# Side-chain replacements in a nanobody directed at the ribonuclease P protein

The target was the protein component of ribonuclease P from Hyphomicrobiales: MERLLRRRDFLSAAKGRFVPQAGVLLQGRDRADDAPPRVGFTCTKKLGNAVARNRIRRRIKEAARLVMADVARPGFDYVLIGREASKTRAFEALKKDIISAVSKLHATPGVGDTRTKR

The starting binder was a nanobody (VHH): QVQLVESGGGPVEAGGSLRLSCAASGRTFSLSFMAWFRQAPGKEREFLSVLFPDYDFESIADSVKGRFTMSRDPAKITVYLQMNGLKPEDTAVYYCAAGNYRNSVLNGTESDFDDWGQGTQVTVSS

Predicted starting complex, target first:
């Protein structure tokens, strides 16, 4: 699974659709290409100091590493956004949040997303 | 059931700045997200930005990125739109909108939002 590492790529993913869950907020965008999926991880500065934010990101990143290959699609960028609850939510629940969010995103075609092409 | 009141609009010279406010009141604290839209004369409402308070996360449309910033008052259900470098094409009625997580996928369109304010006019002179 490729990573979203550039700030610009994160901001481009923000134009997509949002799927909130209890432990993560998913953003997904159709790039309209056949390149491998990419996943980014972010956590607002207001969720605490650097140690707290790194813990949240690490937990979400590890959960995504274990499950994203099963649900991600070529041509998509994904961003997983952490919240305070992400820090203490059971790790298995975080994995289920990610699976559910990505599955819902792909099960519900966006009206605007289908206007341009296949 | 939720009332939204925008304020802070008015006339401004090109290159100037304005800060819009949207105060939420009413029955429920179940608001899951709030957004700003604008509608220029003869145009459809254009999405500008969305805020997810539970994630302290905001996203802003490319058309105004770098000039507009959305924020909130953590002590109140109030959101702001800071608008810098205003241009005559920013002239529009600016609307605040709110919704909840009942829908599982949000497309960034008007139909995602249940409650709307009355709007505040921003007029940018050249």

Residues are numbered sequentially along each chain, without an antibody scheme. All structures, and every gain, loss or lack of change in binding, were computed rather than measured.

The site was a hydrophobic strand surface formed by target Phe18, Pro20, Leu25 and Ile81, bordered by basic Lys15, Arg17, Lys46 and Arg83. The binder's CDR2 laid aromatic rings on this surface, while CDR3 paired with the backbone of target Phe18.

## 1. Ser104Gly and Leu106Ile

In CDR3, Ser104 rested against target Lys104, and Leu106 met target Phe18 through packing and a backbone hydrogen bond. With both replacements applied, predicted binding was roughly maintained, and the parent sequence, the best design so far, was retained. Gly104 only grazed the target, while Ile106 packed against target Pro20 instead. The backbone bond survived, which may explain the tolerance.

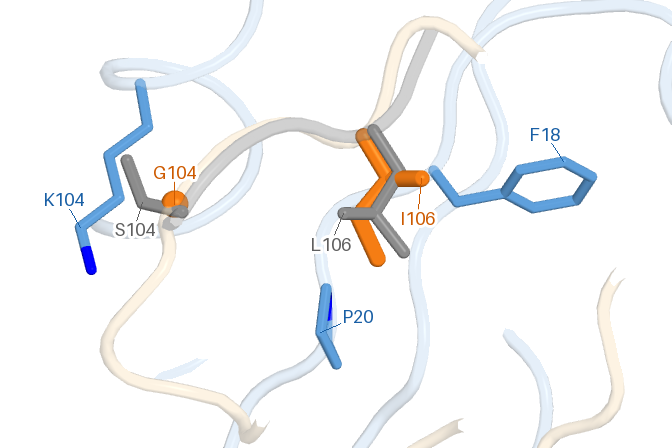
Ser104Gly and Leu106Ile, with old side chains gray, new ones orange, and target Phe18, Pro20 and Lys104 blue. The close-ups each come from a single predicted structure, whose polar contacts are dashed; the text follows the consensus of the predictions, so the two can differ.

## 2. Asn107Asp and Gly108Leu

Binder Asn107 lay against target Arg17, and neighbouring Gly108 had no lasting contact. Modelled binding improved over the parent sequence, and both replacements were carried forward. Asp107 formed a salt bridge with target Arg17, Leu108 covered target Phe18, and binder Leu106 reached target Pro20. Charge pairing, added hydrophobic burial or both could have been responsible.

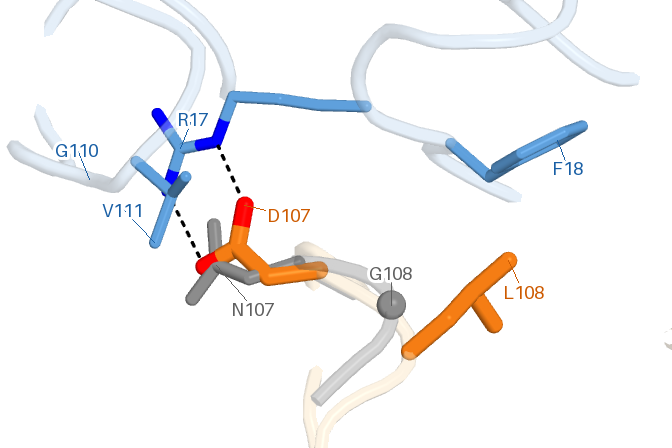
Asn107Asp and Gly108Leu beside target Arg17 and Phe18.

## 3. Tyr101Val and Val105Tyr

In CDR3, Tyr101 touched target Pro20, while Val105 nestled among target Arg17, Val19, Lys104, Leu105 and Thr108. Per the model, the pair probably lowered affinity. Val101 still met target Pro20, but the binder shifted, with Tyr105 against target Arg17, Pro109 and Lys117. The ring may have been too large for the valine's niche.

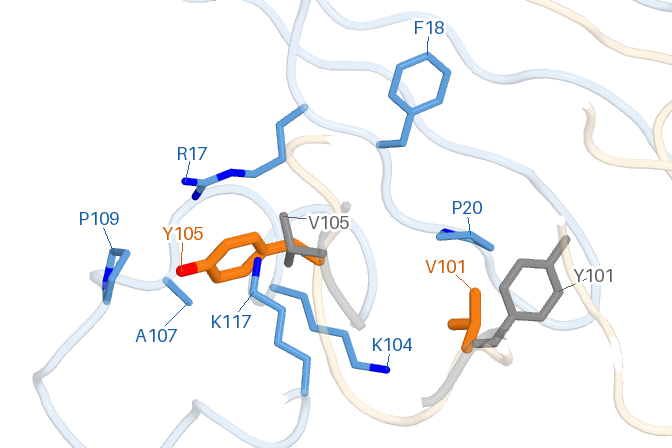
Tyr101Val and Val105Tyr with target Arg17, Pro20, Pro109 and Lys117.

## 4. Phe52Tyr and Tyr101Asp

Phe52 of CDR2 lay on target Phe18 and Leu25, and binder Tyr101 on target Pro20. Bearing these replacements, the binder was predicted to bind far less strongly. It could not be placed reliably, leaving its contacts unknown. Burying a hydroxyl or a carboxylate against nonpolar surface was a plausible cost.

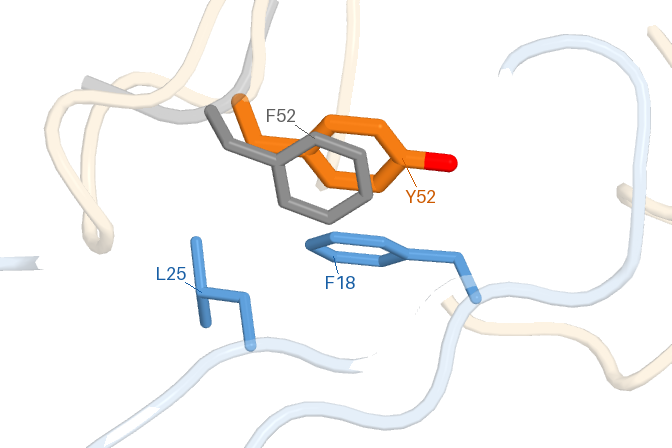
Phe52Tyr beside target Phe18 and Leu25.

## 5. Phe52Met and Asp56Ser

This step again altered binder Phe52, together with Asp56, which hydrogen-bonded to target Thr44 and formed a salt bridge with target Lys46. With both applied, computed binding was greatly reduced. No dependable arrangement emerged, perhaps because CDR2 had surrendered a flat packing face and a complementary charge at once.

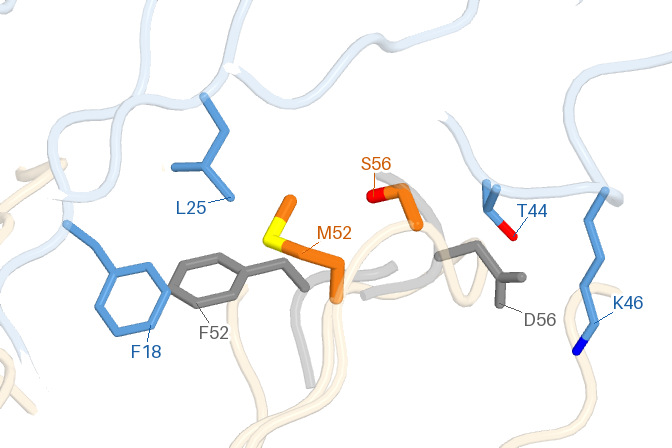
Phe52Met and Asp56Ser, overlaid on the earlier pose, with target Phe18, Leu25, Thr44 and Lys46.

## 6. Phe57Gln and Val105His

Binder Phe57 contacted target Phe18 and Ile81, and Val105 occupied its niche beside target Val19. Predicted binding deteriorated relative to the parent sequence. In a shifted pose, Gln57 touched target Leu25 and Ile81 and hydrogen-bonded to target Gln27, while binder Ser59 met target Phe18. His105 held no stable contact. The new polar bond apparently did not repay the lost hydrophobic packing.

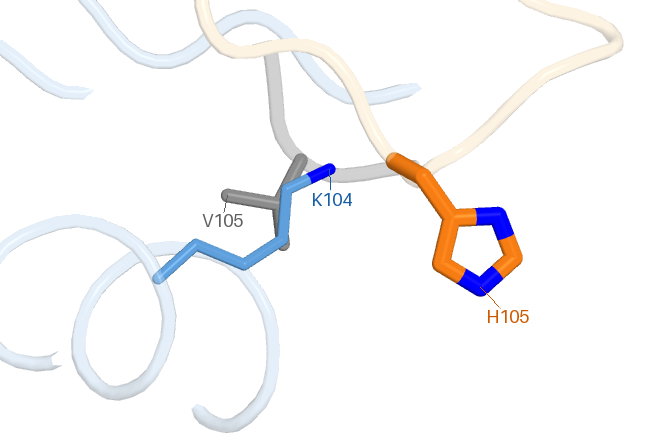
Val105His near target Lys104, with the old binder overlaid on the new pose.

## 7. Tyr55Met and Leu106Met

Tyr55 of CDR2 packed against target Val24, Leu25 and Arg83, hydrogen-bonding to that arginine and the target Gln21 backbone. Binder Leu106 touched target Pro20 and paired with the Phe18 backbone. The model indicated that the methionines probably lowered affinity. Met106 kept these contacts and binder Tyr101 reached target Arg83, but Met55 traded the tyrosine's hydrogen bonds for a backbone bond to target Thr44, possibly a poor exchange.

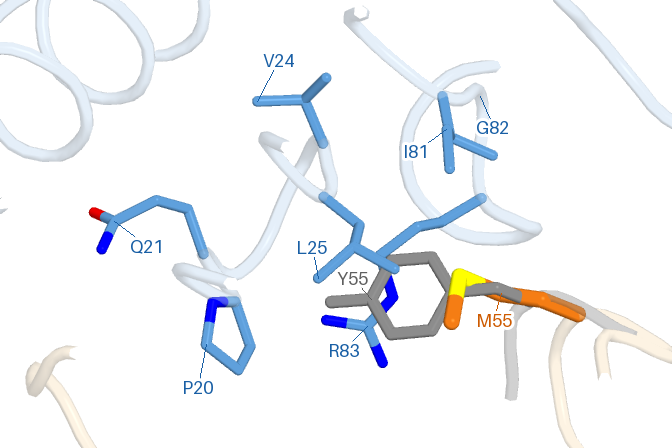
Tyr55Met among target Gln21, Val24, Leu25 and Arg83.

## 8. Leu106Met and Leu108Gln

Binder Leu106 and Leu108 rested on target Pro20 and Phe18, respectively. Carrying both replacements, the binder was expected to bind less strongly. Met106 retained its backbone bond and, like binder Val50 and Ser59, packed against target Phe18, whereas Gln108 bonded to the target Gly16 backbone instead. Losing the leucine's cover may have mattered, although Leu106Met, shared with the preceding step, could also have contributed.

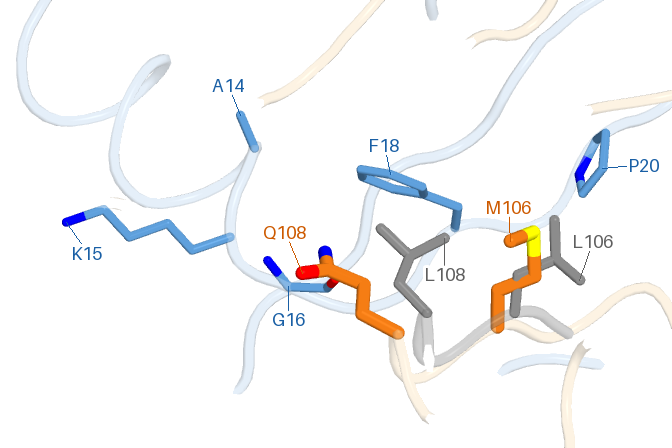
Leu106Met and Leu108Gln with target Gly16, Phe18 and Pro20.

## 9. Tyr55Glu and Ser59Glu

In CDR2, Tyr55 lay against target Val24, Leu25 and Arg83, while Ser59 skimmed target Ala14 and Phe18. With the glutamates in place, predicted binding fell sharply, and no credible complex was obtained. Despite the site's basic border, charges so near its hydrophobic centre were probably costly to strip of water.

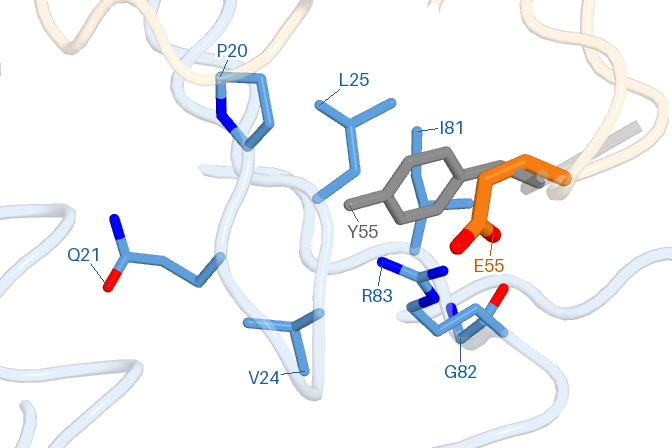
Tyr55Glu, overlaid on the earlier pose, with target Val24, Leu25 and Arg83.

## 10. Ser32Phe and Pro53Leu

Neither Ser32 of CDR1 nor Pro53 of CDR2 touched the target consistently. Computed binding improved over the parent sequence, and both replacements were kept. The new residues also lacked persistent contacts; elsewhere, the backbone of binder Asn103 bonded to target Lys104, and binder Asp56 lost its packing against target Thr44. These contacts did not clearly explain the gain, which may have reflected altered loop conformation.

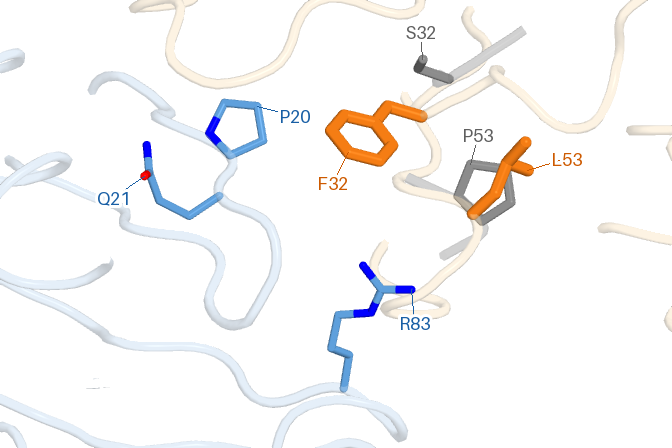
Ser32Phe and Pro53Leu with target Pro20, Gln21 and Arg83.

## 11. Phe57Tyr and Tyr101Pro

Binder Phe57 now sat against target Phe18, Gln27 and Ile81, while Tyr101 merely brushed target Pro20. According to the model, these replacements probably lowered affinity substantially, and the binder's placement became uncertain. The hydroxyl may have fitted poorly at the packed surface, or proline may have distorted CDR3.

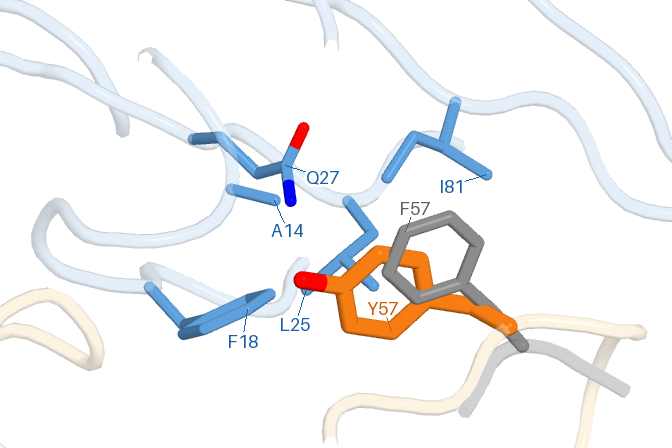
Phe57Tyr, overlaid on the earlier pose, with target Phe18, Gln27 and Ile81.

## 12. Phe32Tyr and Leu108Asp

Binder Phe32 had no regular partner, whereas Leu108 covered target Phe18. Bearing this pair, the binder was predicted to bind much more weakly, with no trustworthy pose. Aspartate would be a poor neighbour for an aromatic face, a reading consistent with the earlier glutamine variant, though neither step isolated position 108.

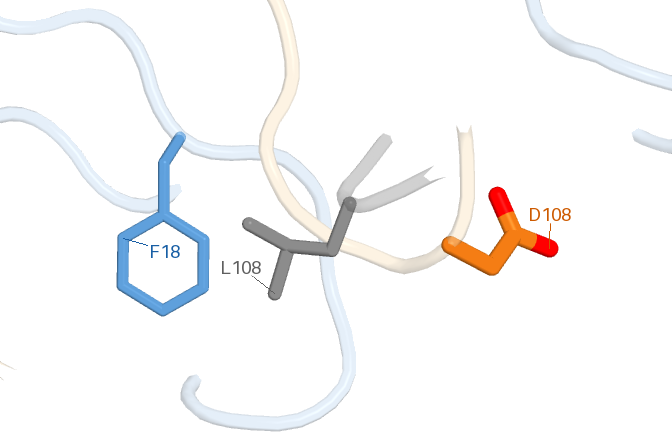
Leu108Asp, overlaid on the earlier pose, beside target Phe18.

## 13. Val105Asn and Asp107His

Binder Val105 filled its niche between target Val19 and Leu105, and Asp107 paired with target Arg17 and touched target Val111. With both replaced, modelled binding was greatly reduced. The binder adopted a different pose, with Asn105 faintly contacting target Ala14, and His107 target Arg6, Arg7 and Phe10. Removing nonpolar packing and a salt bridge together probably unmoored CDR3.

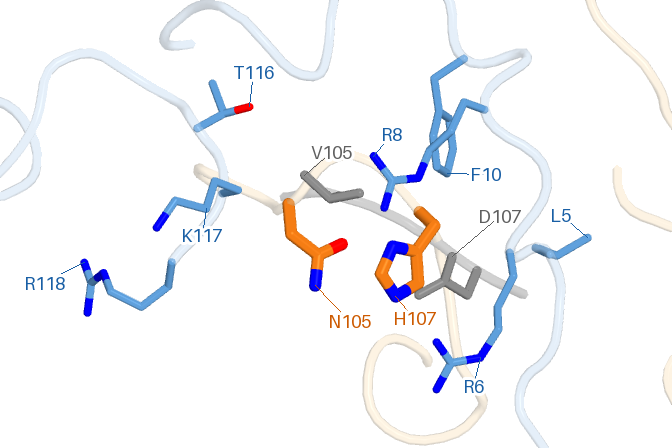
Val105Asn and Asp107His near target Arg6 and Phe10, with the old binder overlaid on the new pose.

## 14. Tyr55Asn and Ser104Gly

Binder Tyr55 bonded to the target backbone at Gln21, Val24 and Leu25, and its packing extended across target Ile81 to Arg83. Binder Ser104 lightly touched target Phe18 to Pro20. Predicted binding improved greatly over the parent sequence, and both replacements were adopted.

Asn55 hydrogen-bonded to the backbone of target Gly82, bonded through its own backbone to target Thr44, and touched target Leu47. Binder Phe32 now reached target Pro20 and Arg83, and the Leu53 backbone bonded to target Lys46. Gly104 remained peripheral, while CDR3 lost its hydrogen bond to target Lys104 and packing there and at target Leu105. A small, neutral, polar residue at 55 may have let CDR2 settle closer, although glycine's share was not separated.

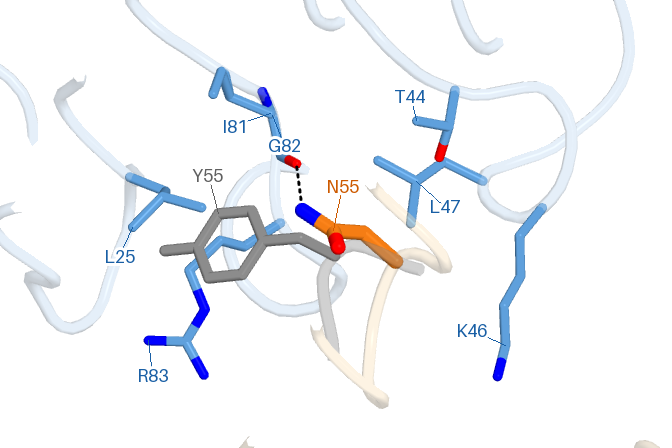
Tyr55Asn among target Thr44, Lys46, Leu47, Gly82 and Arg83.

## 15. Phe52Leu and Leu53Phe

Binder Phe52 spanned target Phe18 and Leu25, and Leu53 made its backbone bond to target Lys46. Per the model, the exchange probably lowered affinity by a wide margin. Phe53 preserved that bond, but Leu52 reached only target Leu25, and binder Ser59 also left target Phe18. Small packing gains elsewhere apparently could not offset uncovering this ring, though bulk at 53 may also have hurt.

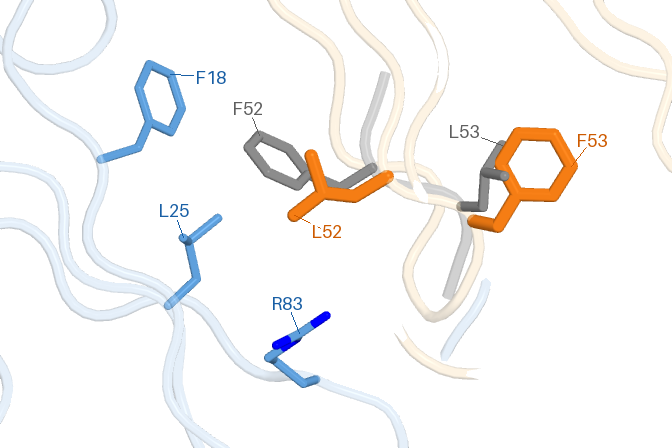
Phe52Leu and Leu53Phe with target Phe18, Leu25 and Arg83.

## 16. Asn103Gln and Val105Gln

In CDR3, Asn103 grazed target Pro20, Gln21 and Lys104, and Val105 contacted target Arg17, Val19 and Thr108. Bearing both glutamines, the binder was expected to bind far less strongly. The pose moved, bringing Gln103 to target Ile99, and Gln105 to target Val71 and the flanking Asp70 and Ala72 backbones. The longer, polar side chain at 105 was probably unsuited to the original niche.

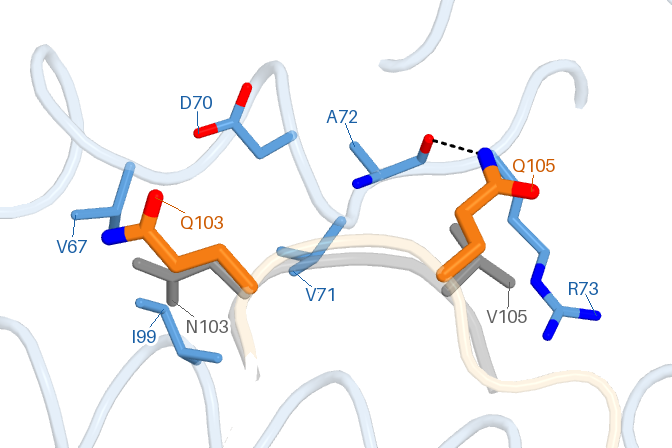
Asn103Gln and Val105Gln near target Asp70, Val71, Ala72 and Ile99, with the old binder overlaid on the new pose.

## The resulting design and the target's preferences

The best design came from step 14. It carried Ser32Phe, Pro53Leu, Tyr55Asn, Ser104Gly, Asn107Asp and Gly108Leu, and was predicted to bind far better than the starting nanobody, through a confidently modelled interface.

Its sequence was: QVQLVESGGGPVEAGGSLRLSCAASGRTFSLFFMAWFRQAPGKEREFLSVLFLDNDFESIADSVKGRFTMSRDPAKITVYLQMNGLKPEDTAVYYCAAGNYRNGVLDLTESDFDDWGQGTQVTVSS

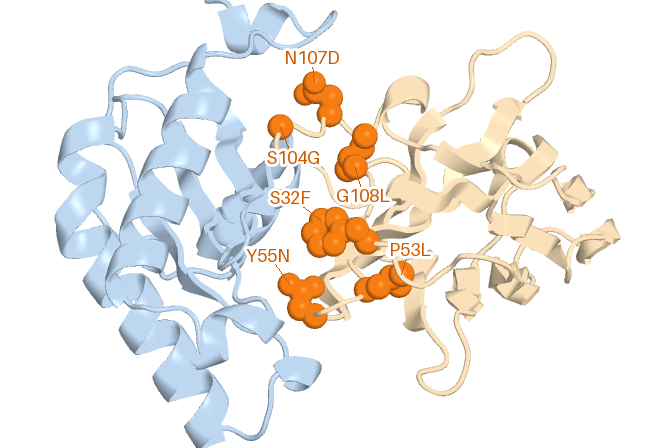
The whole final complex, with the target pale blue, the binder pale orange, and side chains differing from the start as orange spheres.

Because replacements came in pairs, preferences at single positions remained inferences. The predictions favored hydrophobic cover for target Phe18 from binder Phe52, Phe57, Leu106 and Leu108, with backbone pairing at 106 and a compact valine at 105. At the basic rim, they favored binder aspartates at 54, 56, 62 and 107, facing target Arg83, Lys46, Lys15 and Arg17, respectively. The best arrangement also had a small neutral amide at binder position 55, and Phe32 against target Pro20 and Arg83.

On the binder, the predictions argued against replacing Phe52 or Phe57, even with tyrosine, and every variant lacking Tyr101 also fared worse. They likewise disfavored bulky or polar residues at 105, polar residues at 108, and acidic residues at 55, 59 or 108, beside the hydrophobic centre of the site.